The target was an ANTAR domain-containing protein from an unclassified Nocardioides: MTTQQRSTTVAPGGSAAVLADLAHAQQRIAQLTEALDTRGVIGRAQGIIMERYEVDEGQALEVLKRVSSQSDIPLRDIAAHLVETRRLPK

The starting nanobody, numbered sequentially along its chain, was: QVQLQESGGGLVQPGGSLRLSCAASGSTISGNPVGWYRQAPGKQREPVAISFSDDFTGYAEPVKGRFTISRDNAQNKVYLQMNSLKPEDTAVYYCWLDENYGFEDSWGQGTQVTVSS

The predicted pose of the binder on its target:
């Protein structure tokens, strides 16, 4: 009777390392995608504020930052709310 | 229930000055964007000056350096000092309040400013 011990996959250096590298790459892609989405949402919210108050891009960002600070709500969430509802949270 | 009452409009010669006042009731201006819009005949209403807070204001490009917005949170009033007036400034000027940045505009009835020689 052949006794075969499998402590890991039969190519542990290859398969286990590849799966770990894939998981790390997938996590990095998710992080970068979230960062891009956050930038995009803030930019769209700035556009709404620029049109609403006829201010420039920097002033629009300042409005969003002050609302965020006054409400103690993260800037991304303020921006997302504005984009979704076309209203700032009270 | 917010009410905004403008005063200080009138007829003035080019180069002259006027000071607009707006008294608010039914809501506080403290912590709220407040300011002035104007509408000339045949044009859309446009922002002139907005006080977002005590230290954060915005001015429309044609009025920068000539108009100054100020607020008195204790008296619940907002002012527009208009200097070096031009015929292009002729419009109805409206006091405006946006409660809690909520896009819930309140408007005054308007005061006429006419700049003519």
């Amino acid at each position: 009777m052949t006794t075969q011990q499998r402590s890991t996959t039969v190519a542990p250096g290859g398969s286990a390392a590849v799966l770990a590298d894939l998981a790390h790459a997938q996590q990095r892609i998710a992080q970068l995608t979230e960062a891009l989405d956050t930038r995009g949402v803030i930019g769209r919210a700035q556009g709404i504020i620029m049109e609403r108050y006829e201010v420039d891009e920097g002033q629009a960002l300042e409005v969003l930052k002050r609302v965020s600070s006054q409400s103690d709500i993260p800037l991304r969430d303020i921006a997302a709310h504005l984009v979704e509802t076309r209203r700032l949270p009270k | 229930q917010v009410q905004l009452q403008e005063s200080g409009g009138g007829l003035v010669q080019p180069g002259g000055s006027l000071r607009l006042s707006c008294a608010a009731s039914g809501s506080t201006i403290s912590g709220n964007p407040v300011g002035w819009y104007r509408q000339a005949p045949g044009k859309q209403r446009e922002p002139v000056a907005i006080s977002f807070s005590d230290d954060f204001t915005g001015y429309a490009e044609p009025v920068k350096g000539r108009f100054t917005i100020s607020r008195d949170n204790a008296q619940n009033k907002v002012y527009l000092q208009m200097n070096s007036l031009k015929p292009e400034d002729t419009a109805v000027y409206y006091c405006w309040l946006d409660e809690n940045y909520g896009f819930e505009d309140s408007w005054g009835q308007g005061t006429q400013v006419t700049v003519s020689s």

All structures and binding outcomes here were computed, and none was checked by experiment.

The first design combined D55R and F103S, and predicted binding was weaker. The binder's Asp55 had formed a salt bridge with target Arg66, while its Phe103 had nestled among target Ile49, Arg52, Tyr53, Leu82 and Leu88. No reliable pose emerged, so charge repulsion and lost hydrophobic packing were only plausible explanations.

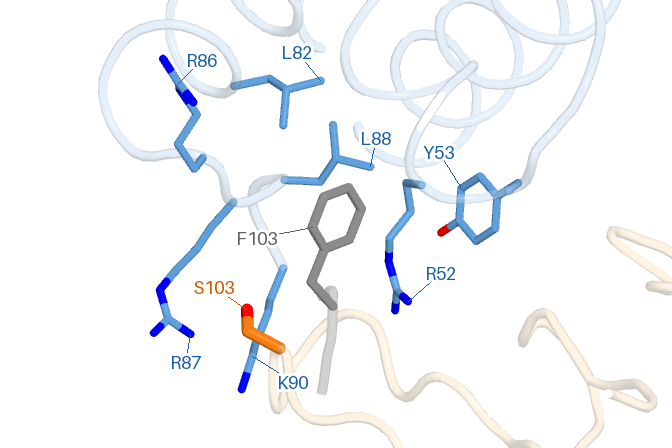
F103S is overlaid on the earlier pose near target Arg52, Tyr53, Leu82 and Leu88, with the old side chain gray, the new one orange and target residues blue. In every panel, a dashed line is a polar contact in that particular model; only those that persist from model to model count as bonds in the text.

With S53Y and D98Y, predicted affinity fell. Binder Ser53 had hydrogen-bonded to target Arg66, and binder Asp98 had made a salt bridge to target Arg52 and a hydrogen bond to target Tyr53. Bulky rings may have fitted these polar sites poorly, though their placement was uncertain.

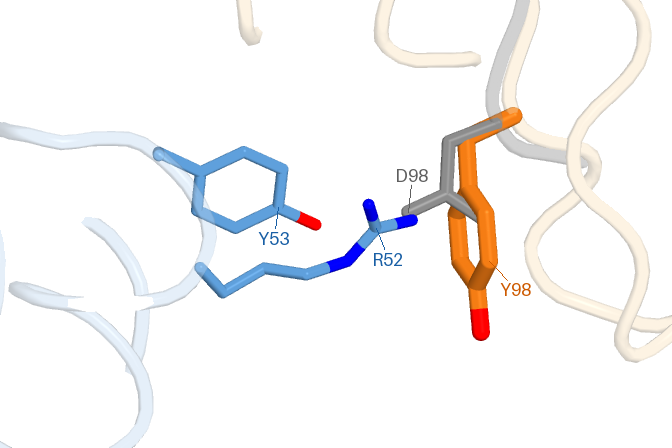
D98Y is laid onto the earlier pose beside target Arg52 and Tyr53.

The design carrying D98S and Y101W was predicted to bind more weakly. It gave up the binder's Asp98 carboxylate and enlarged the ring that had rested on target Val63 and Val67. Without a dependable structure, either change could have been responsible.

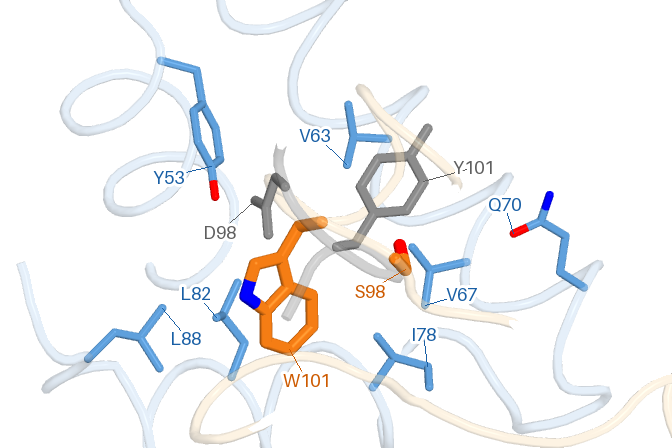
Y101W and D98S are shown with target Tyr53, Val63, Val67 and Leu88.

Y101T with D105Y left predicted binding about unchanged, and the starting nanobody remained the working design. The binder lost both the Tyr101 ring and the Asp105 charge that had paired with target Arg52. The new pose was uncertain, and the contacts did not explain this tolerance.

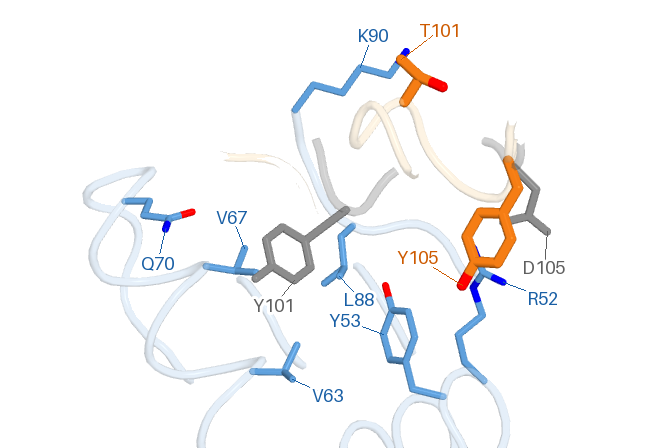
Y101T and D105Y are overlaid on the earlier pose near target Arg52, Val63 and Val67.

F103I, on its own, reduced predicted binding. Isoleucine kept this CDR3 position hydrophobic, but the complex could not be modelled with confidence. At this stage, a flat ring perhaps fitted between target Arg52, Tyr53 and Leu88 better than a branched chain.

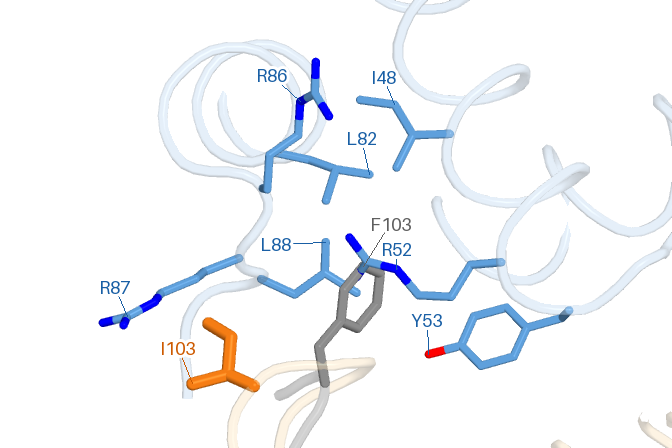
F103I is shown among target Arg52, Tyr53, Leu82 and Leu88.

Next came D98N and E104R, and predicted affinity dropped. The original binder acids had formed salt bridges with target Arg52 and Lys90, respectively. Neutralizing one and reversing the other may have spoiled the match to this basic surface, although no trustworthy pose supported that reading.

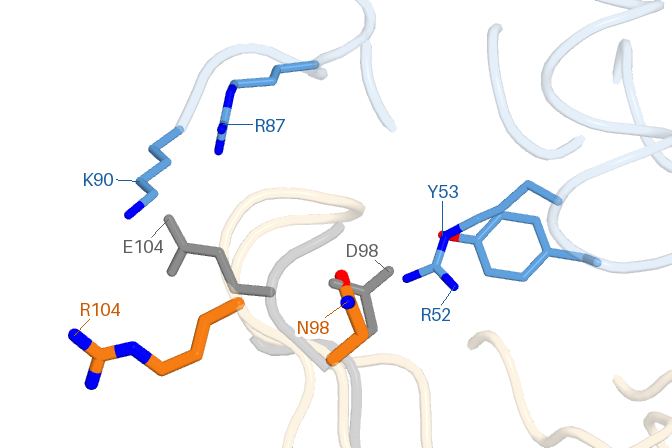
D98N and E104R are placed on the earlier pose with target Arg52, Tyr53, Arg87 and Lys90.

The single change I50L weakened predicted binding. Ile50, in the binder's CDR2, had leaned against target Tyr53. Leucine has the same size but branches farther from the backbone, so shape probably mattered, though the new contacts remained unresolved.

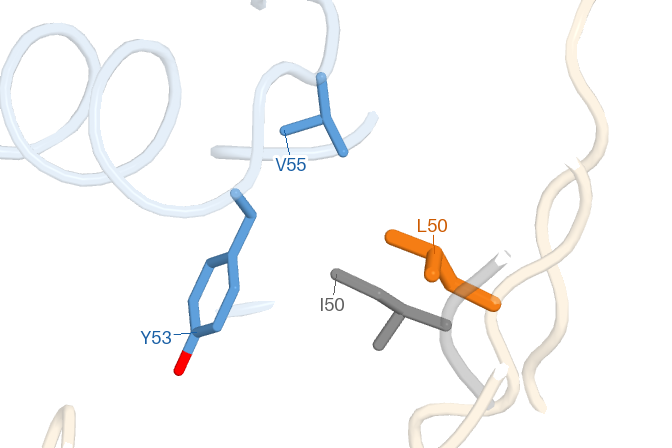
I50L is shown beside target Tyr53 and Val55.

When F52Y was paired with F103L, predicted binding was reduced. Binder Phe52 had lain against target Tyr53, Val55 and Val63, where an added hydroxyl might have been hard to bury. The binder also lost its ring at 103, and no convincing pose was available to separate these effects.

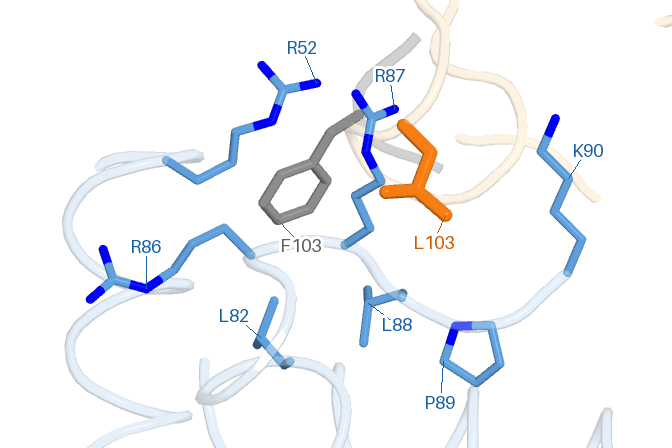
F103L is overlaid on the earlier pose near target Arg52, Leu82 and Leu88.

With S53D, predicted affinity rose. The binder's hydrogen bond to target Arg66 became a salt bridge, suggesting that a short, negatively charged side chain suited this spot. Contacts also appeared in CDR3: binder Tyr101 met target Tyr53, while binder Glu104 and the Gly102 backbone engaged target Arg87. This became the working design.

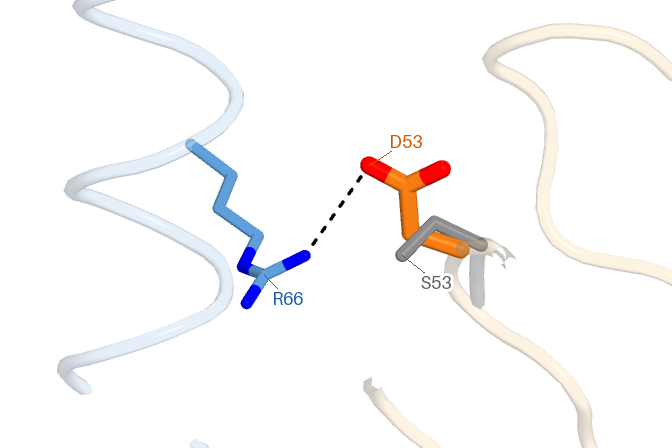
S53D is shown next to target Arg66.

Adding G58N and D105R made predicted binding stronger, and both were kept. Binder Gly58 had only grazed target Gln59, whereas Asn58 hydrogen-bonded to it and rested on target Val55. Binder position 105 gave up its salt bridge to target Arg52, and the new arginine made only glancing contact. Elsewhere, binder Asn100 gained a backbone hydrogen bond with target Leu88, and binder Pro47 left target Glu54. Neither change was tested alone, so the credit could not be divided.

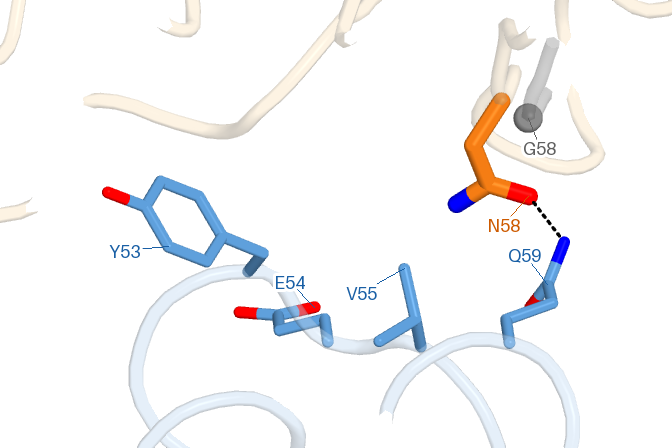
G58N is shown with target Tyr53, Glu54, Val55 and Gln59.

The F56L design was predicted to bind more tightly. Leucine retained the ring's packing against target Glu62, Val63 and Arg66, but not Gln59, which now hydrogen-bonded to the backbone of binder Thr57. Binder Tyr101 also reached target Ile49. The smaller side chain may have let CDR2 settle against the helix, and it joined S53D, G58N and D105R in the working design.

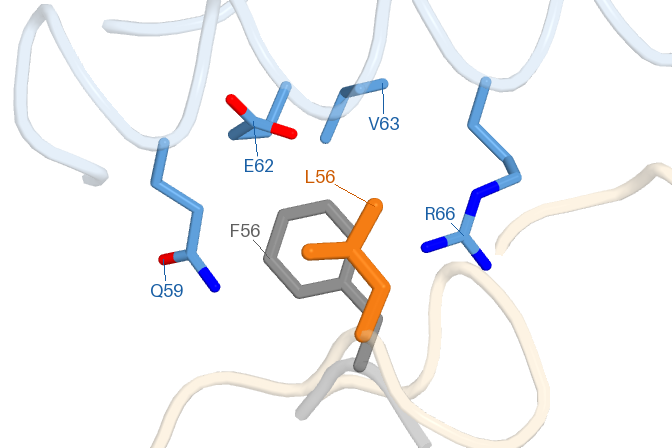
F56L is shown against target Gln59, Glu62, Val63 and Arg66.

After F52M, predicted affinity fell sharply. The model could not place this binder reliably. Flexible methionine, although hydrophobic, presumably failed to reproduce the fit of the phenyl ring against target Tyr53, Val55 and Val63.

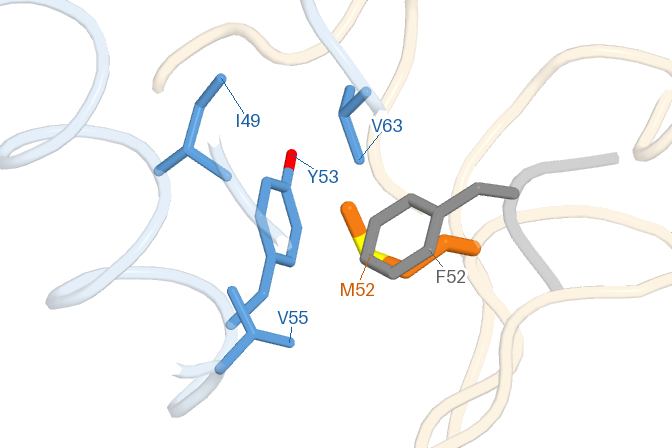
F52M is shown among target Ile49, Tyr53, Val55 and Val63.

Y101F together with G102N made predicted binding much weaker. Binder Phe101 kept most of the tyrosine's packing but lost target Val67, while binder Asn102 lay against target Arg87. Around target Arg52, backbone hydrogen bonds were rearranged and the salt bridge from binder Asp98 disappeared. The missing hydroxyl or the altered loop could have contributed, but the contacts did not settle which.

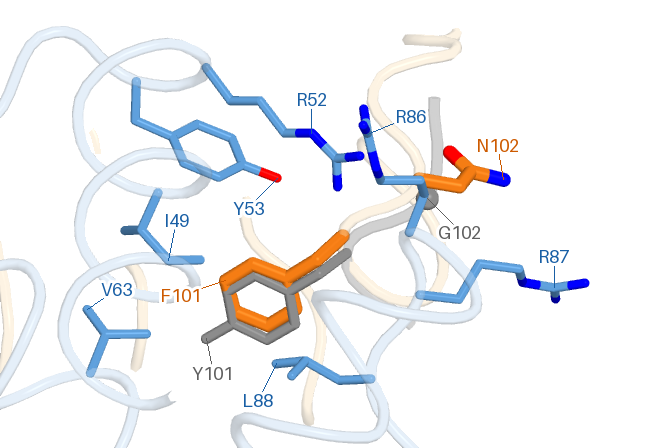
Y101F and G102N are shown with target Ile49, Arg52, Tyr53, Val63 and Arg87.

For F52I with D53S, predicted binding was greatly reduced. Binder Ile52 did not reach target Val63, and binder Ser53 lost the aspartate's salt bridge to target Arg66 and its hydrogen bond to target Gln70. The binder's Thr57 and Asn58 also lost their hydrogen bonds to target Gln59, suggesting that much of CDR2 had loosened.

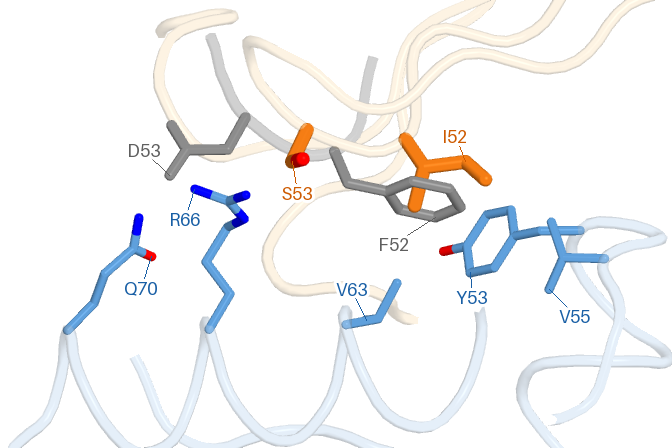
F52I and D53S are shown with target Tyr53, Val55, Val63, Arg66 and Gln70.

A design with F52W and N58P was predicted to bind far more weakly. The larger ring reached target Ile49 but left Val55, and proline touched target Gln59 without hydrogen-bonding to it. Backbone hydrogen bonds from binder Thr57 and Asn100 vanished too, so added bulk, a constrained backbone or both may have displaced the loops.

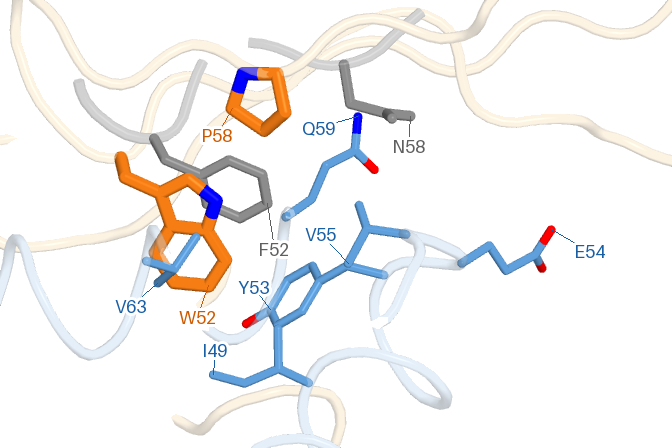
F52W and N58P are shown near target Ile49, Tyr53, Val55 and Gln59.

F52Q and L56E brought a steep fall in predicted affinity. Both put polar groups where hydrophobic binder residues had covered target Val63, and the new glutamate might also have been repelled by target Glu62. This remained an inference, since the pose was poorly defined.

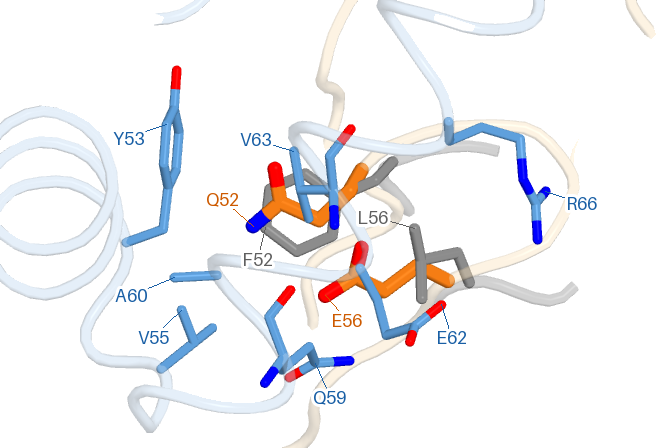
F52Q and L56E are laid onto the earlier pose near target Tyr53, Val55, Glu62 and Val63.

With D98I alone, predicted binding was far weaker. Isoleucine could supply neither the aspartate's hydrogen bond to target Tyr53 nor its salt bridge to target Arg52. No credible pose resulted, but the outcome suggested that Asp98 mattered in its own right.

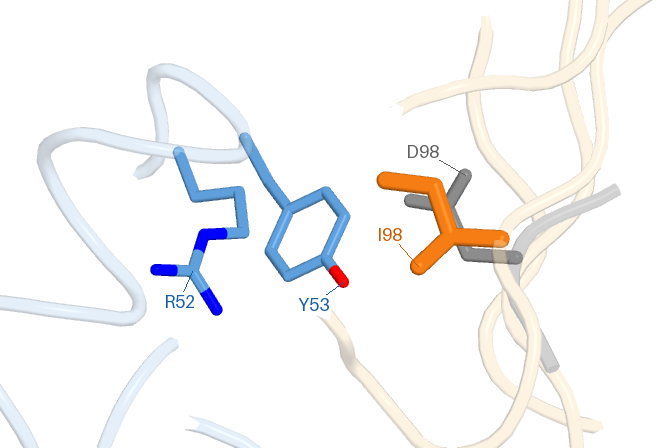
D98I is shown beside target Arg52 and Tyr53.

Combining G102S and F103N improved predicted binding, and both changes were carried forward. Binder Gly102 had made a backbone hydrogen bond to target Arg52, whereas Ser102 rested on target Arg87. Binder Phe103 had by then left its original hydrophobic neighbors and lay against target Arg52 and Arg86, which may explain why asparagine, still touching Arg52, was acceptable.

The backbones of binder Asp54 and Tyr101 gained hydrogen bonds to target Arg66 and Arg52, respectively. Binder Arg105 exchanged a close like-charge approach to target Arg52 for a hydrogen bond to its backbone. Binder Asp98 lost its salt bridge but still hydrogen-bonded to target Tyr53, so that bridge appeared dispensable.

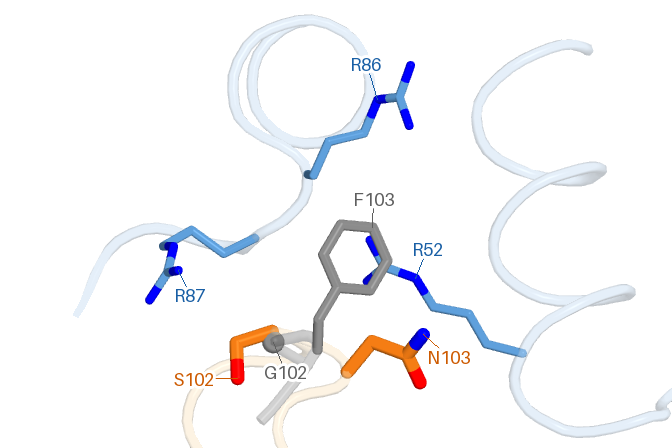
G102S and F103N are shown with target Arg52, Arg86 and Arg87.

The best design overall carried S53D, F56L, G58N, G102S, F103N and D105R. Its interface was modelled with confidence, and its predicted binding was far stronger than that of the starting nanobody.

Its sequence was: QVQLQESGGGLVQPGGSLRLSCAASGSTISGNPVGWYRQAPGKQREPVAISFDDDLTNYAEPVKGRFTISRDNAQNKVYLQMNSLKPEDTAVYYCWLDENYSNERSWGQGTQVTVSS

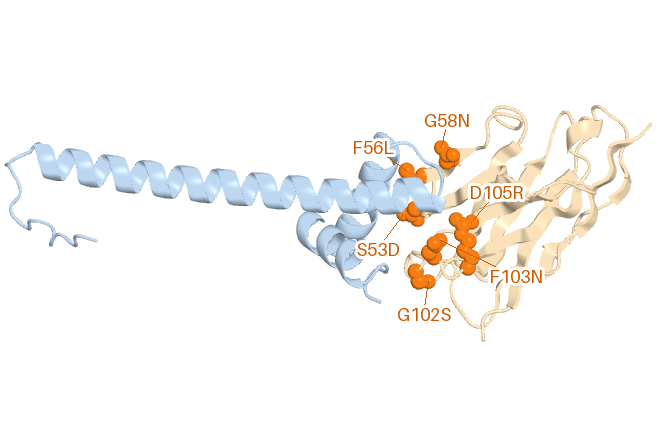
The whole final complex is shown with the target pale blue, the binder pale orange and the side chains that differ from the start as orange spheres.

Taken together, the predictions favored a binder that covered the hydrophobic patch around target Tyr53, Val55 and Val63. Binder Ile50, Phe52, Trp96 and Tyr101 gathered around that tyrosine, and Asp98 hydrogen-bonded to it. Along the target helix from Gln59 to Gln70, they favored leucine at binder position 56 and aspartate at 53, facing target Arg66. Asparagine at binder 58, facing target Gln59, arginine at 105 and small polar residues at 102 and 103 were also favored, though only as parts of paired changes.

The predictions argued against replacing binder Phe52 or Asp98, since every design that did so fared worse, and against even leucine at 50. Designs that turned binder Asp55 or Glu104 into arginine near basic target residues also fared worse, though each carried a second change. At binder position 103, removing the ring was disfavored while it sat among hydrophobic target residues, and a polar side chain was accepted once it lay between the target's arginines.